# Substitutions in a minibinder for CB1 cannabinoid receptor-interacting protein 1

The target is CB1 cannabinoid receptor-interacting protein 1 from Gastropoda.

Target sequence: MENFKVTFSIKRQDTDEPVVHKVDGQRFARCHTVKLNVNTTYTINITIRPELVLRGLHIQGEKLEFTRIKPDKIEDDGSRFQAAWTSTGCTINKSGDRKDIVVLLEFDNLITMTTSIQVKFYEDKESNHAKWGNPLHTIEYDCGVKEGQTFVDIIKEKYF

Starting binder sequence: NKKEKKKEKKEIIRIIIEILNEIIRILEEYLESGGISSEEKEIAKKLKIAATQAQIELQQMLRQ

Modelled complex:
Amino acid sequence: MENFKVTFSIKRQDTDEPVVHKVDGQRFARCHTVKLNVNTTYTINITIRPELVLRGLHIQGEKLEFTRIKPDKIEDDGSRFQAAWTSTGCTINKSGDRKDIVVLLEFDNLITMTTSIQVKFYEDKESNHAKWGNPLHTIEYDCGVKEGQTFVDIIKEKYF
Amino acid sequence: NKKEKKKEKKEIIRIIIEILNEIIRILEEYLESGGISSEEKEIAKKLKIAATQAQIELQQMLRQ
């Protein structure tokens, strides 16, 4: 398990639409902000290439149940996992503020990957402002693990 | 020299990240142990989030 690629995607469960993001410049810790609603259920898709076993998925400290999704083609060398996450306990951002949500993935041999996503939370009924931005199809992480290390190095991170 | 000290600092940061990994594993084991109150569960979850966030920040320091 030395170099691999992880993708993370997030869509509203009720509409199957991708969430949106915007570029915030240098005002905040990250230049991309994902727009989410509170008390809203999202479908999470994780892909890993080449294939790895996913042993755990955690968002905001909550361990999620996930299902491995069969590849469309037998020759596909990746793995895909799907889960539902609800933004319970998340609160609406103060004006001009951003929050982080933390994502933790567990693999075999006690290897873990941790990353954060910068978010603006809107009230659950707010659809106009929460949909203003560019569709976020995936976040792609280029990953590596050094010999003897139990945490994943994220070499590169791209929003598509 | 500056190169050697920078390498030593990064190795210390990697060790701290490994310790935070172990803390996160212990917290998850505690959360799954059963018989804990909802208050204990909330405290452990908050600690897990904080440890995860600290690890992320330390990983960003390694990229400098």
């Amino acid at each position: 398990m030395e170099n691999f690629k992880v993708t993370f995607s997030i869509k509203r469960q009720d509409t199957d639409e991708p969430v949106v993001h915007k570029v915030d410049g240098q005002r905040f810790a990250r230049c991309h902000t994902v727009k989410l609603n509170v008390n809203t259920t999202y479908t999470i898709n994780i892909t890993i290439r080449p294939e790895l076993v996913l042993r755990g998925l955690h968002i905001q400290g909550e361990k999620l149940e996930f299902t491995r999704i069969k590849p469309d083609k037998i020759e596909d060398d990746g793995s895909r996992f799907q889960a539902a996450w609800t933004s319970t306990g998340c609160t609406i951002n103060k004006s001009g503020d951003r929050k982080d949500i933390v994502v933790l993935l567990e693999f075999d041999n006690l290897i873990t990957m941790t990353t954060s996503i910068q978010v603006k939370f809107y009230e659950d009924k707010e659809s106009n402002h929460a949909k203003w931005g560019n569709p976020l199809h995936t976040i792609e992480y280029d990953c590596g693990v050094k010999e003897g290390q139990t945490f994943v190095d994220i070499i590169k991170e791209k929003y598509f | 020299n500056k190169k050697e000290k920078k390498k030593e600092k990064k190795e210390i940061i990697r060790i701290i990240i490994e310790i935070l990994n172990e803390i996160i594993r212990i917290l998850e084991e505690y959360l799954e142990s059963g018989g804990i109150s909802s208050e204990e569960k909330e405290i452990a979850k908050k600690l897990k989030i904080a440890a995860t966030q600290a690890q992320i920040e330390l990983q960003q320091m390694l990229r400098q």

All structures and changes in binding described here are computed predictions that have not been tested by experiment.

## E18Q and I56P

Q: What happens when the starting binder takes E18Q and I56P?

A: The variant ranks far worse and is dropped. In the starting design, Glu18 in helix 1 hydrogen-bonds to target Thr150, while Ile56 in helix 2 rests against target Val102, Thr114, Thr115 and Ser116. The variant cannot be placed reliably on the target. Proline plausibly disrupts the helix, although neither substitution is tested alone.

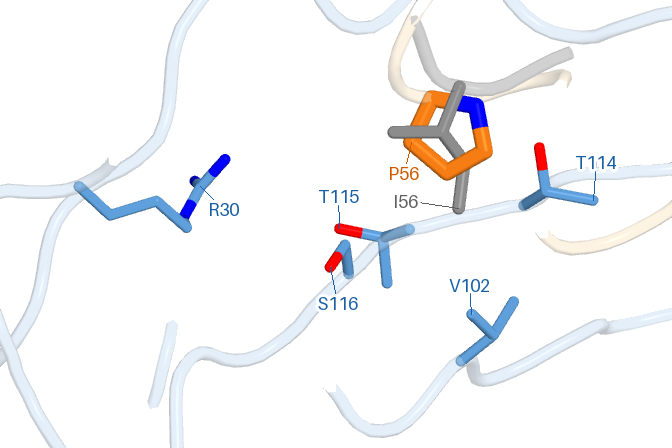
I56P is shown near target Val102, Thr114, Thr115 and Ser116, with the old side chain gray, the new one orange and target residues blue. In every panel, a dashed line is a polar contact in that particular model; the discussion ignores those that don't recur across predictions.

## N21Y, I49K and R63F

Q: How do N21Y, I49K and R63F affect the starting design?

A: Predicted affinity is far lower, so none is kept. Originally, binder Asn21 hydrogen-bonds to target Thr112 and Thr150, Ile49 covers target Gln60, Gly61 and Val102, and Arg63 bonds to the backbone of target Ile154. No trustworthy binding arrangement emerges. Tyrosine's bulk or lysine's charge beside a nonpolar patch could be responsible.

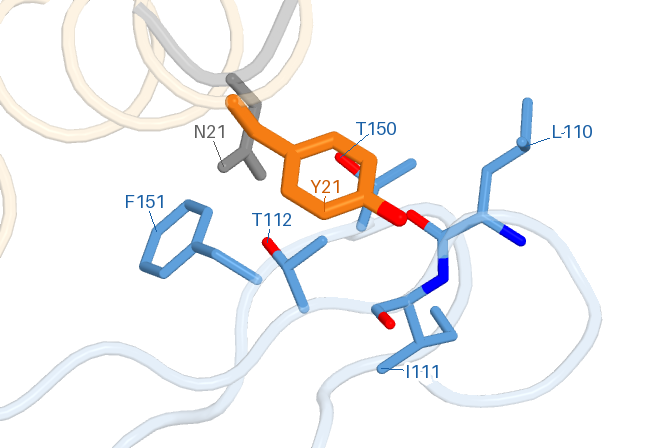
N21Y is overlaid on the earlier design's pose, near target Thr112, Thr150 and Phe151.

## I17V and R63V

Q: What follows from introducing valines through I17V and R63V?

A: The ranking is about the same, and the starting design stays. Binder Val17 touches target Phe151 as isoleucine does, and binder Leu62 now joins it. Val63 gives up arginine's bond to target Ile154, suggesting that this bond is dispensable here.

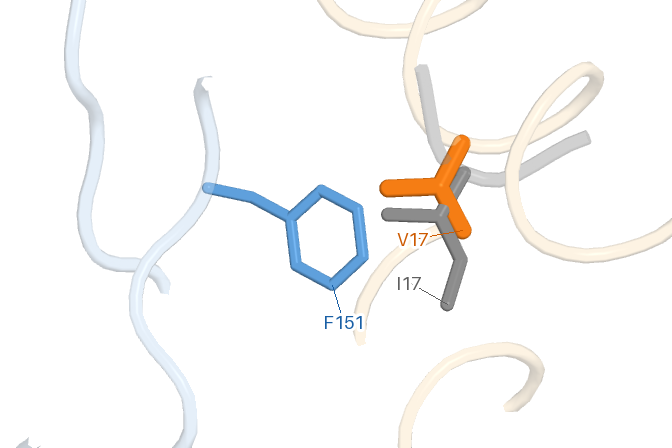
I17V is shown beside target Phe151.

## E32F

Q: What does E32F do in helix 1?

A: Predicted binding is essentially unchanged, and the substitution is not kept. Binder Glu32 forms a salt bridge with target Lys63, which phenylalanine only grazes. Binder Asn21 and Gln55 also lose hydrogen bonds, while Leu62 gains contact with target Phe151. The salt bridge appears to contribute little.

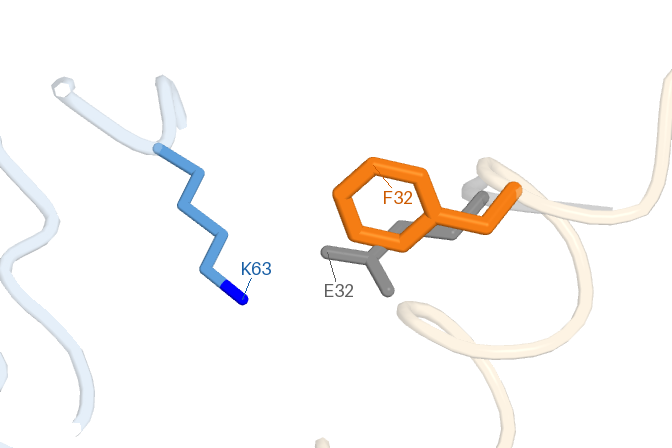
E32F is shown beside target Lys63.

## R25I, E32D and R63I

Q: How does the combination of R25I, E32D and R63I fare?

A: It ranks worse and is set aside. Binder Ile25 still touches target Leu110 but lacks arginine's hydrogen bond to its backbone. Asp32 preserves the bridge to target Lys63, while Ile63 has no lasting partner. Replacing both arginines may cost useful polar interactions, but their shares cannot be separated.

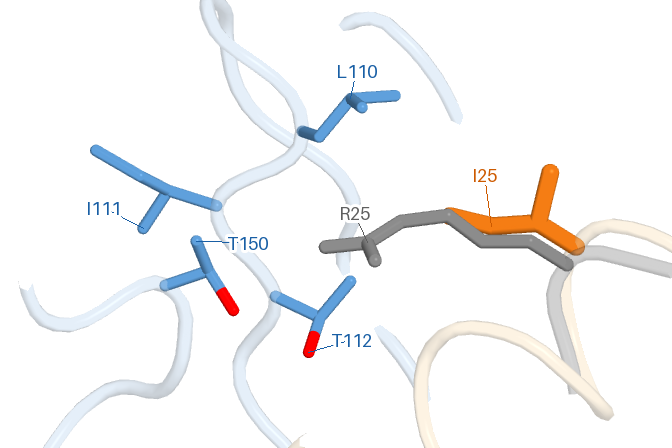
R25I is shown near target Leu110, Ile111 and Thr112.

## I17M and T52I

Q: What is the effect of pairing I17M with T52I?

A: The pair is predicted to boost binding, giving a new best design so far. Binder Met17 retains contact with target Phe151. In helix 2, Ile52 keeps threonine's contacts with target Val102 and Thr114 and also reaches Leu104. Binder Gln59 gains a backbone hydrogen bond as Arg25 loses one. Fuller coverage of the nonpolar strand surface is a plausible reason, though methionine may also help.

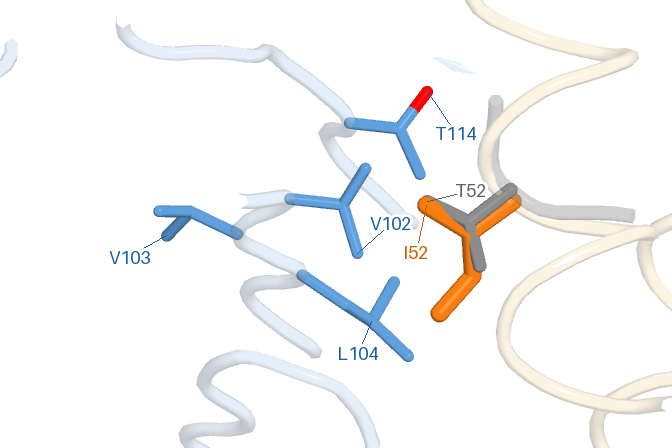
T52I is shown with target Val102, Leu104 and Thr114.

## I56V

Q: With Met17 and Ile52 in place, what does I56V do?

A: Predicted affinity is higher, and Val56 is carried forward. It stays against target Thr114, Thr115 and Ser116 but no longer reaches Val102. Binder Arg25 recovers its bond to target Leu110, while binder Glu28 approaches the similarly charged target Glu106. The smaller side chain may seat the helix more comfortably, but the contacts alone do not explain the gain.

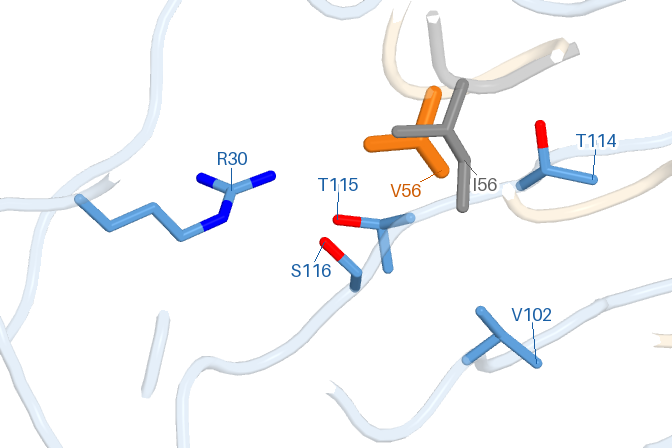
I56V is shown near target Val102, Thr114, Thr115 and Ser116.

## E18K and I49H

Q: How does the best design so far respond to E18K and I49H?

A: A large predicted loss follows, and both are discarded. Binder Lys18 loses glutamate's contacts with target Thr150 and Phe151. His49 touches target Gln60 but lets go of Gly61 and Val102. The salt bridge from binder Arg14 to target Asp153 also disappears. Both helices seem to lose their grip, despite new contacts from binder Gln59.

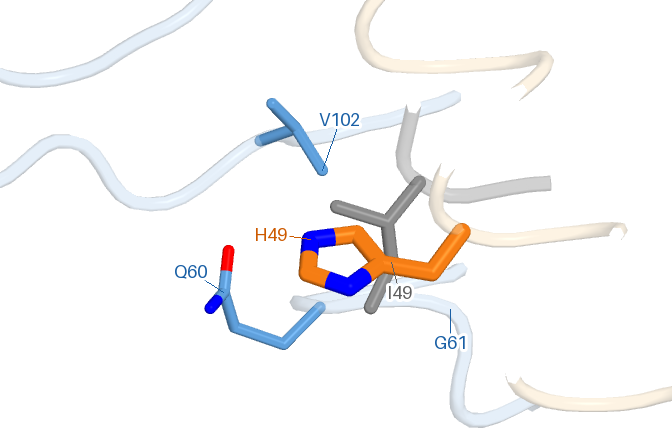
I49H is shown with target Gln60, Gly61 and Val102.

## K48M

Q: What happens when K48M removes a charge from helix 2?

A: The variant ranks about level and is not adopted. Binder Lys48 hydrogen-bonds to target His58 and the Gly61 backbone, whereas methionine only brushes them. Binder Glu28 gains a salt bridge to target Lys63, and binder Gln59 loses a bond to target Thr114. Lysine's hydrogen bonds appear replaceable.

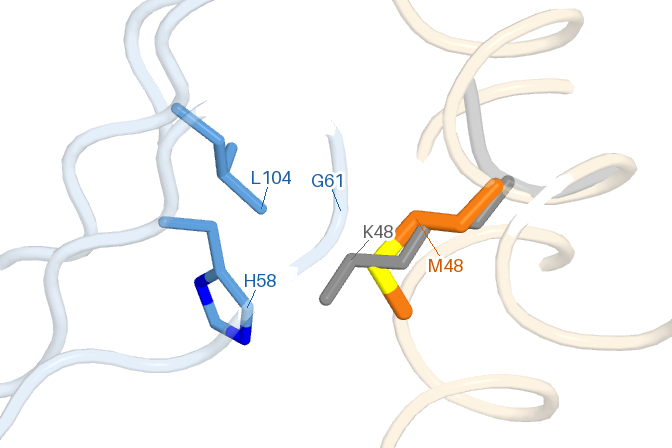
K48M is shown near target His58, Gly61 and Leu104.

## R14K, V56A and Q59D

Q: What comes of shortening side chains through R14K, V56A and Q59D?

A: Together they are predicted to diminish binding and are left behind. Binder Lys14 lacks arginine's salt bridge to target Asp153, and Ala56 retains only target Thr115. Asp59 trades bonds to target Thr114 for one to the Ile154 backbone, placing its negative charge near Asp153. Thinner packing and charge repulsion may outweigh a new bridge from binder Arg63 to target Glu157.

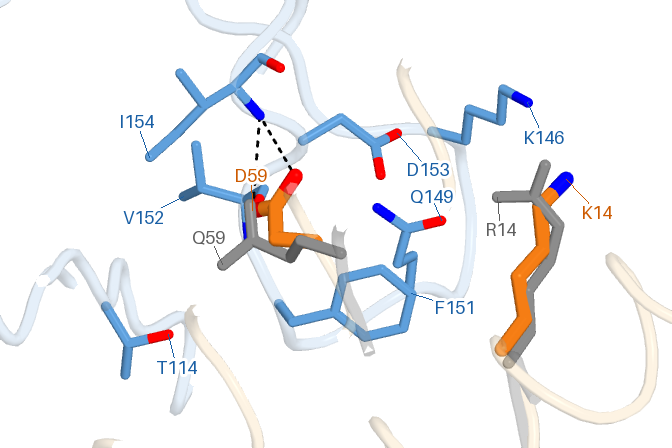
Q59D and R14K are shown near target Thr114, Phe151, Asp153 and Ile154.

## Q53L

Q: How does Q53L in helix 2 compare with the best design so far?

A: There is little predicted difference, so Gln53 stays. Leucine keeps the contact with target Val102 but cannot reproduce glutamine's hydrogen bond to Asp100. Binder Gln59 also exchanges its bonds to target Thr114 for contact with Ile154. The Asp100 bond looks optional.

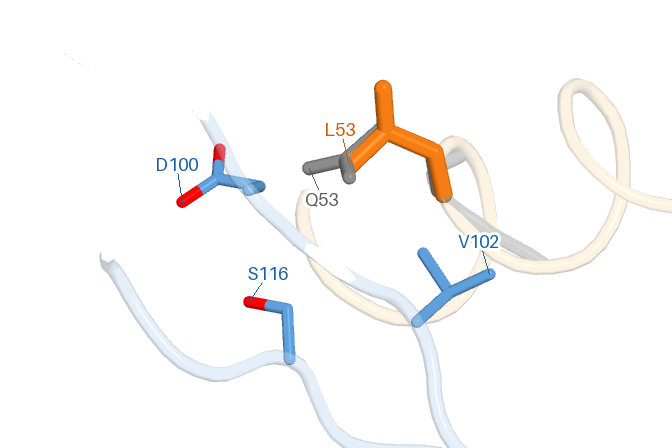
Q53L is shown with target Asp100, Val102 and Ser116.

## I49A and Q53V

Q: What results from I49A and Q53V, one helical turn apart?

A: The variant ranks far worse and is abandoned. Binder Ala49 loses steady contact with target Gln60, Gly61 and Val102, and binder Lys45 leaves Gly61 too. Val53 touches target Val102 without bonding to Asp100. Since Q53L tolerates losing that bond, the space left by alanine is the likelier cause.

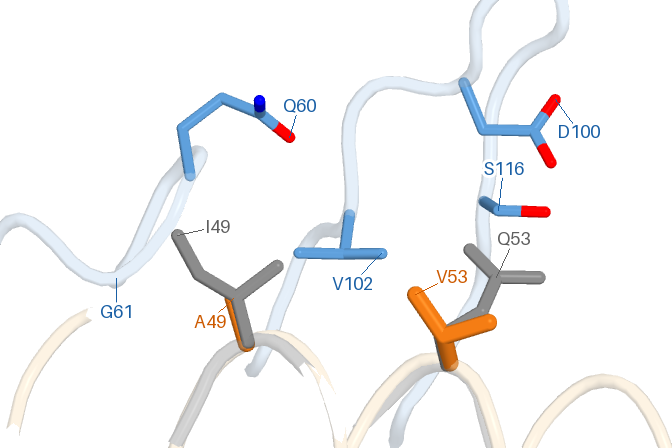
I49A and Q53V are shown near target Gln60, Gly61, Asp100 and Val102.

## E32Y and K48R

Q: What do the larger side chains of E32Y and K48R bring?

A: They bring a predicted loss, and neither is retained. Binder Tyr32 gives up the bridge to target Lys63, although binder Glu28 forms one instead. Arg48 bonds to target His58 but loses Gly61, and binder Ile49 slips off target Val102. Other substitutions at binder positions 32 and 48 are tolerated, so the added bulk may be disturbing nearby packing.

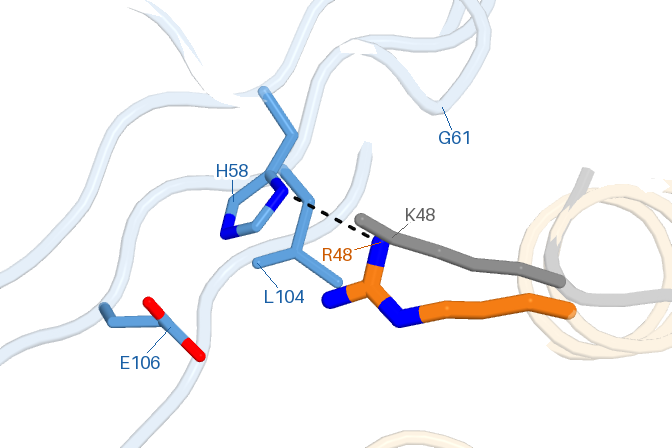
K48R is shown near target His58, Gly61, Leu104 and Glu106.

## K48E

Q: What does reversing a charge through K48E do?

A: Predicted affinity holds roughly steady, and Lys48 remains. Glutamate loses lysine's bonds to target His58 and Gly61 and only skims His58 and Leu104. Binder Gln59 switches its bonding from target Thr114 to the Val152 backbone. As with methionine, the result suggests that position 48 needs no positive charge.

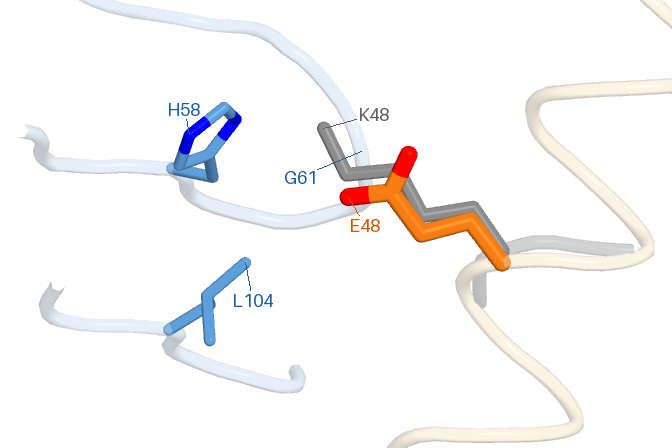
K48E is shown near target His58, Gly61 and Leu104.

## I49V

Q: How does the design respond to I49V alone?

A: It ranks about the same, so Ile49 is kept. Valine loses target Gly61 but still meets Gln60 and Val102. The histidine and alanine variants both lose Val102, which suggests that a branched nonpolar side chain reaching this residue is what matters.

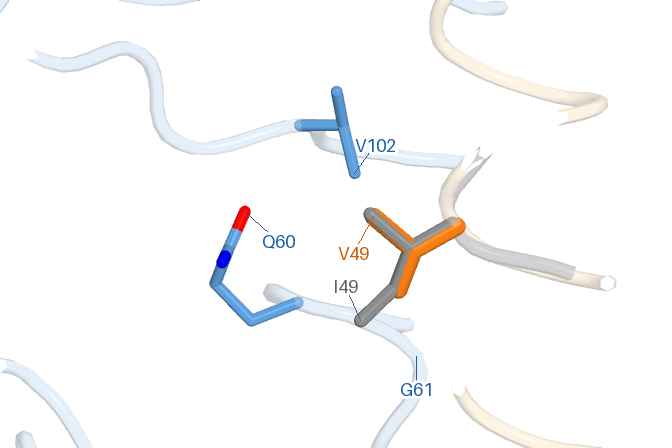
I49V is shown with target Gln60, Gly61 and Val102.

## M17I, Q53N and R63Y

Q: What is the outcome of combining M17I, Q53N and R63Y?

A: Predicted affinity is lower, and the best design so far stands. Binder Ile17 still touches target Phe151, while Asn53 keeps target Val102 but loses the Asp100 bond. Tyr63 preserves the backbone bond to target Ile154 and adds a bond to Asp153. Binder Gln59 loses its bond to the target's Thr114 backbone. These contacts point to no clear cause.

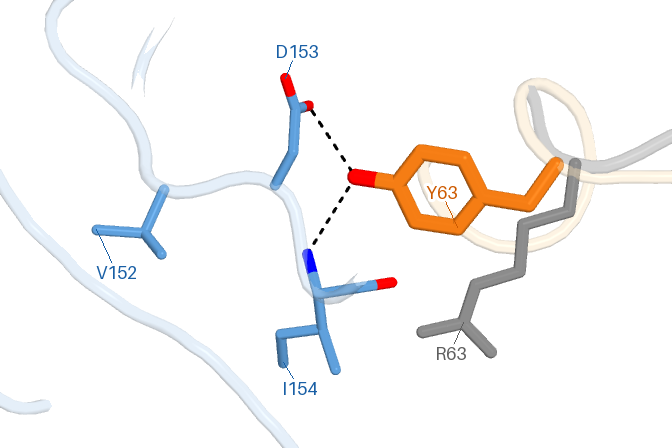
R63Y is shown with target Val152, Asp153 and Ile154.

## E32A

Q: What happens when E32A trims a side chain to a methyl group?

A: The ranking hardly moves, and Glu32 stays. Alanine abandons the salt bridge to target Lys63, and binder Arg25 loses its bond to target Leu110. Like E32F, this variant suggests that the bridge is unnecessary.

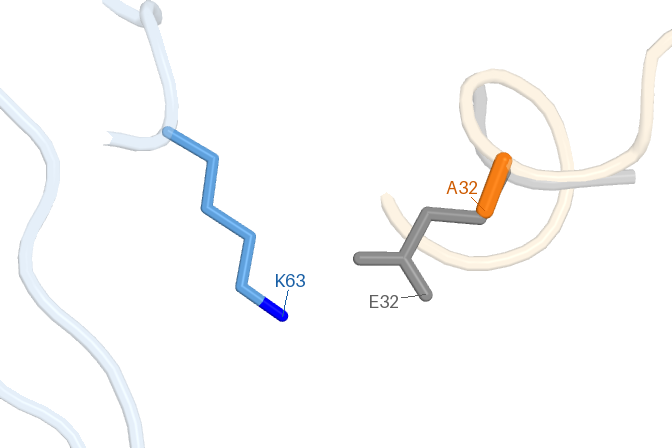
E32A is shown beside target Lys63.

## N21T, E28I and Q59N

Q: How do N21T, E28I and Q59N change the best design so far?

A: They yield a predicted gain, and all three are carried forward. Binder Thr21 rests against target Thr150, giving up asparagine's hydrogen bonds to Thr112 and Thr150. Ile28 keeps contact with target His58, without glutamate's hydrogen bond or its like charge near Glu106. Asn59 leaves target Thr114 to bond with the Val152 and Ile154 backbones, and binder Arg63 gains contact with target Ile155. Reduced repulsion and the new backbone bonds may help, but no substitution is isolated.

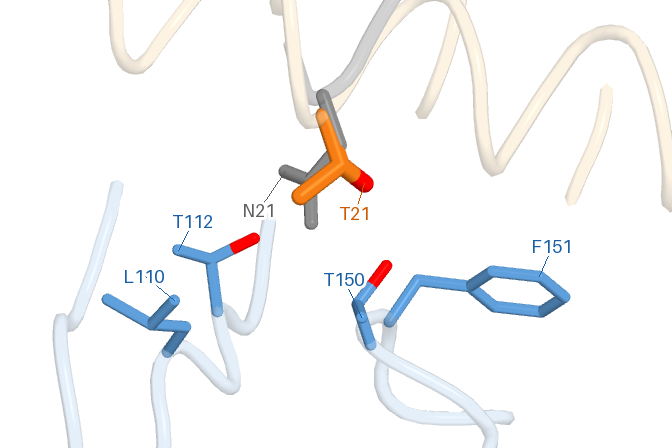
N21T is shown near target Thr112, Thr150 and Phe151.

## The resulting design

The best design overall carries I17M, N21T, E28I, T52I, I56V and Q59N. It ranks far better than the start, and its interface is predicted with confidence.

Final binder sequence: NKKEKKKEKKEIIRIIMEILTEIIRILIEYLESGGISSEEKEIAKKLKIAAIQAQVELNQMLRQ

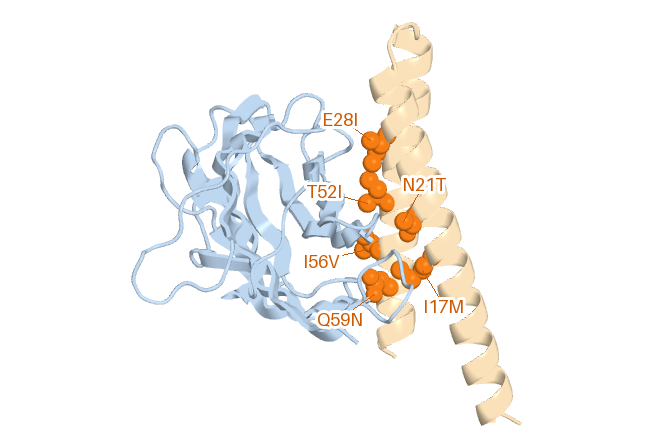
The final complex shows the target in pale blue, the binder in pale orange and side chains that differ from the start as orange spheres.

## What this target wants from a binder

The predictions favor branched nonpolar side chains along helix 2: isoleucine or valine at binder position 49 against target Gln60 and Val102, isoleucine at 52 over target Val102, Leu104 and Thr114, and valine at 56 against target Thr114 through Ser116. Neutral Asn59 bonds to the target's Val152 and Ile154 backbones.

On helix 1, the favored design pairs Arg14 with target Asp153, Met17 with target Phe151, Glu18 and Thr21 with target Thr150, and Ile28 with target His58. Support for these, as for Ile52 and Asn59, comes from combined substitutions. Binder positions 32, 48 and 53 each tolerate losing their polar contacts.

The predictions disfavor combinations that put proline or alanine at binder position 56, alanine, histidine or lysine at 49, or tyrosine at 21. The same holds for those that replace Glu18, add bulk at both 32 and 48, or bring a negative charge near target Asp153.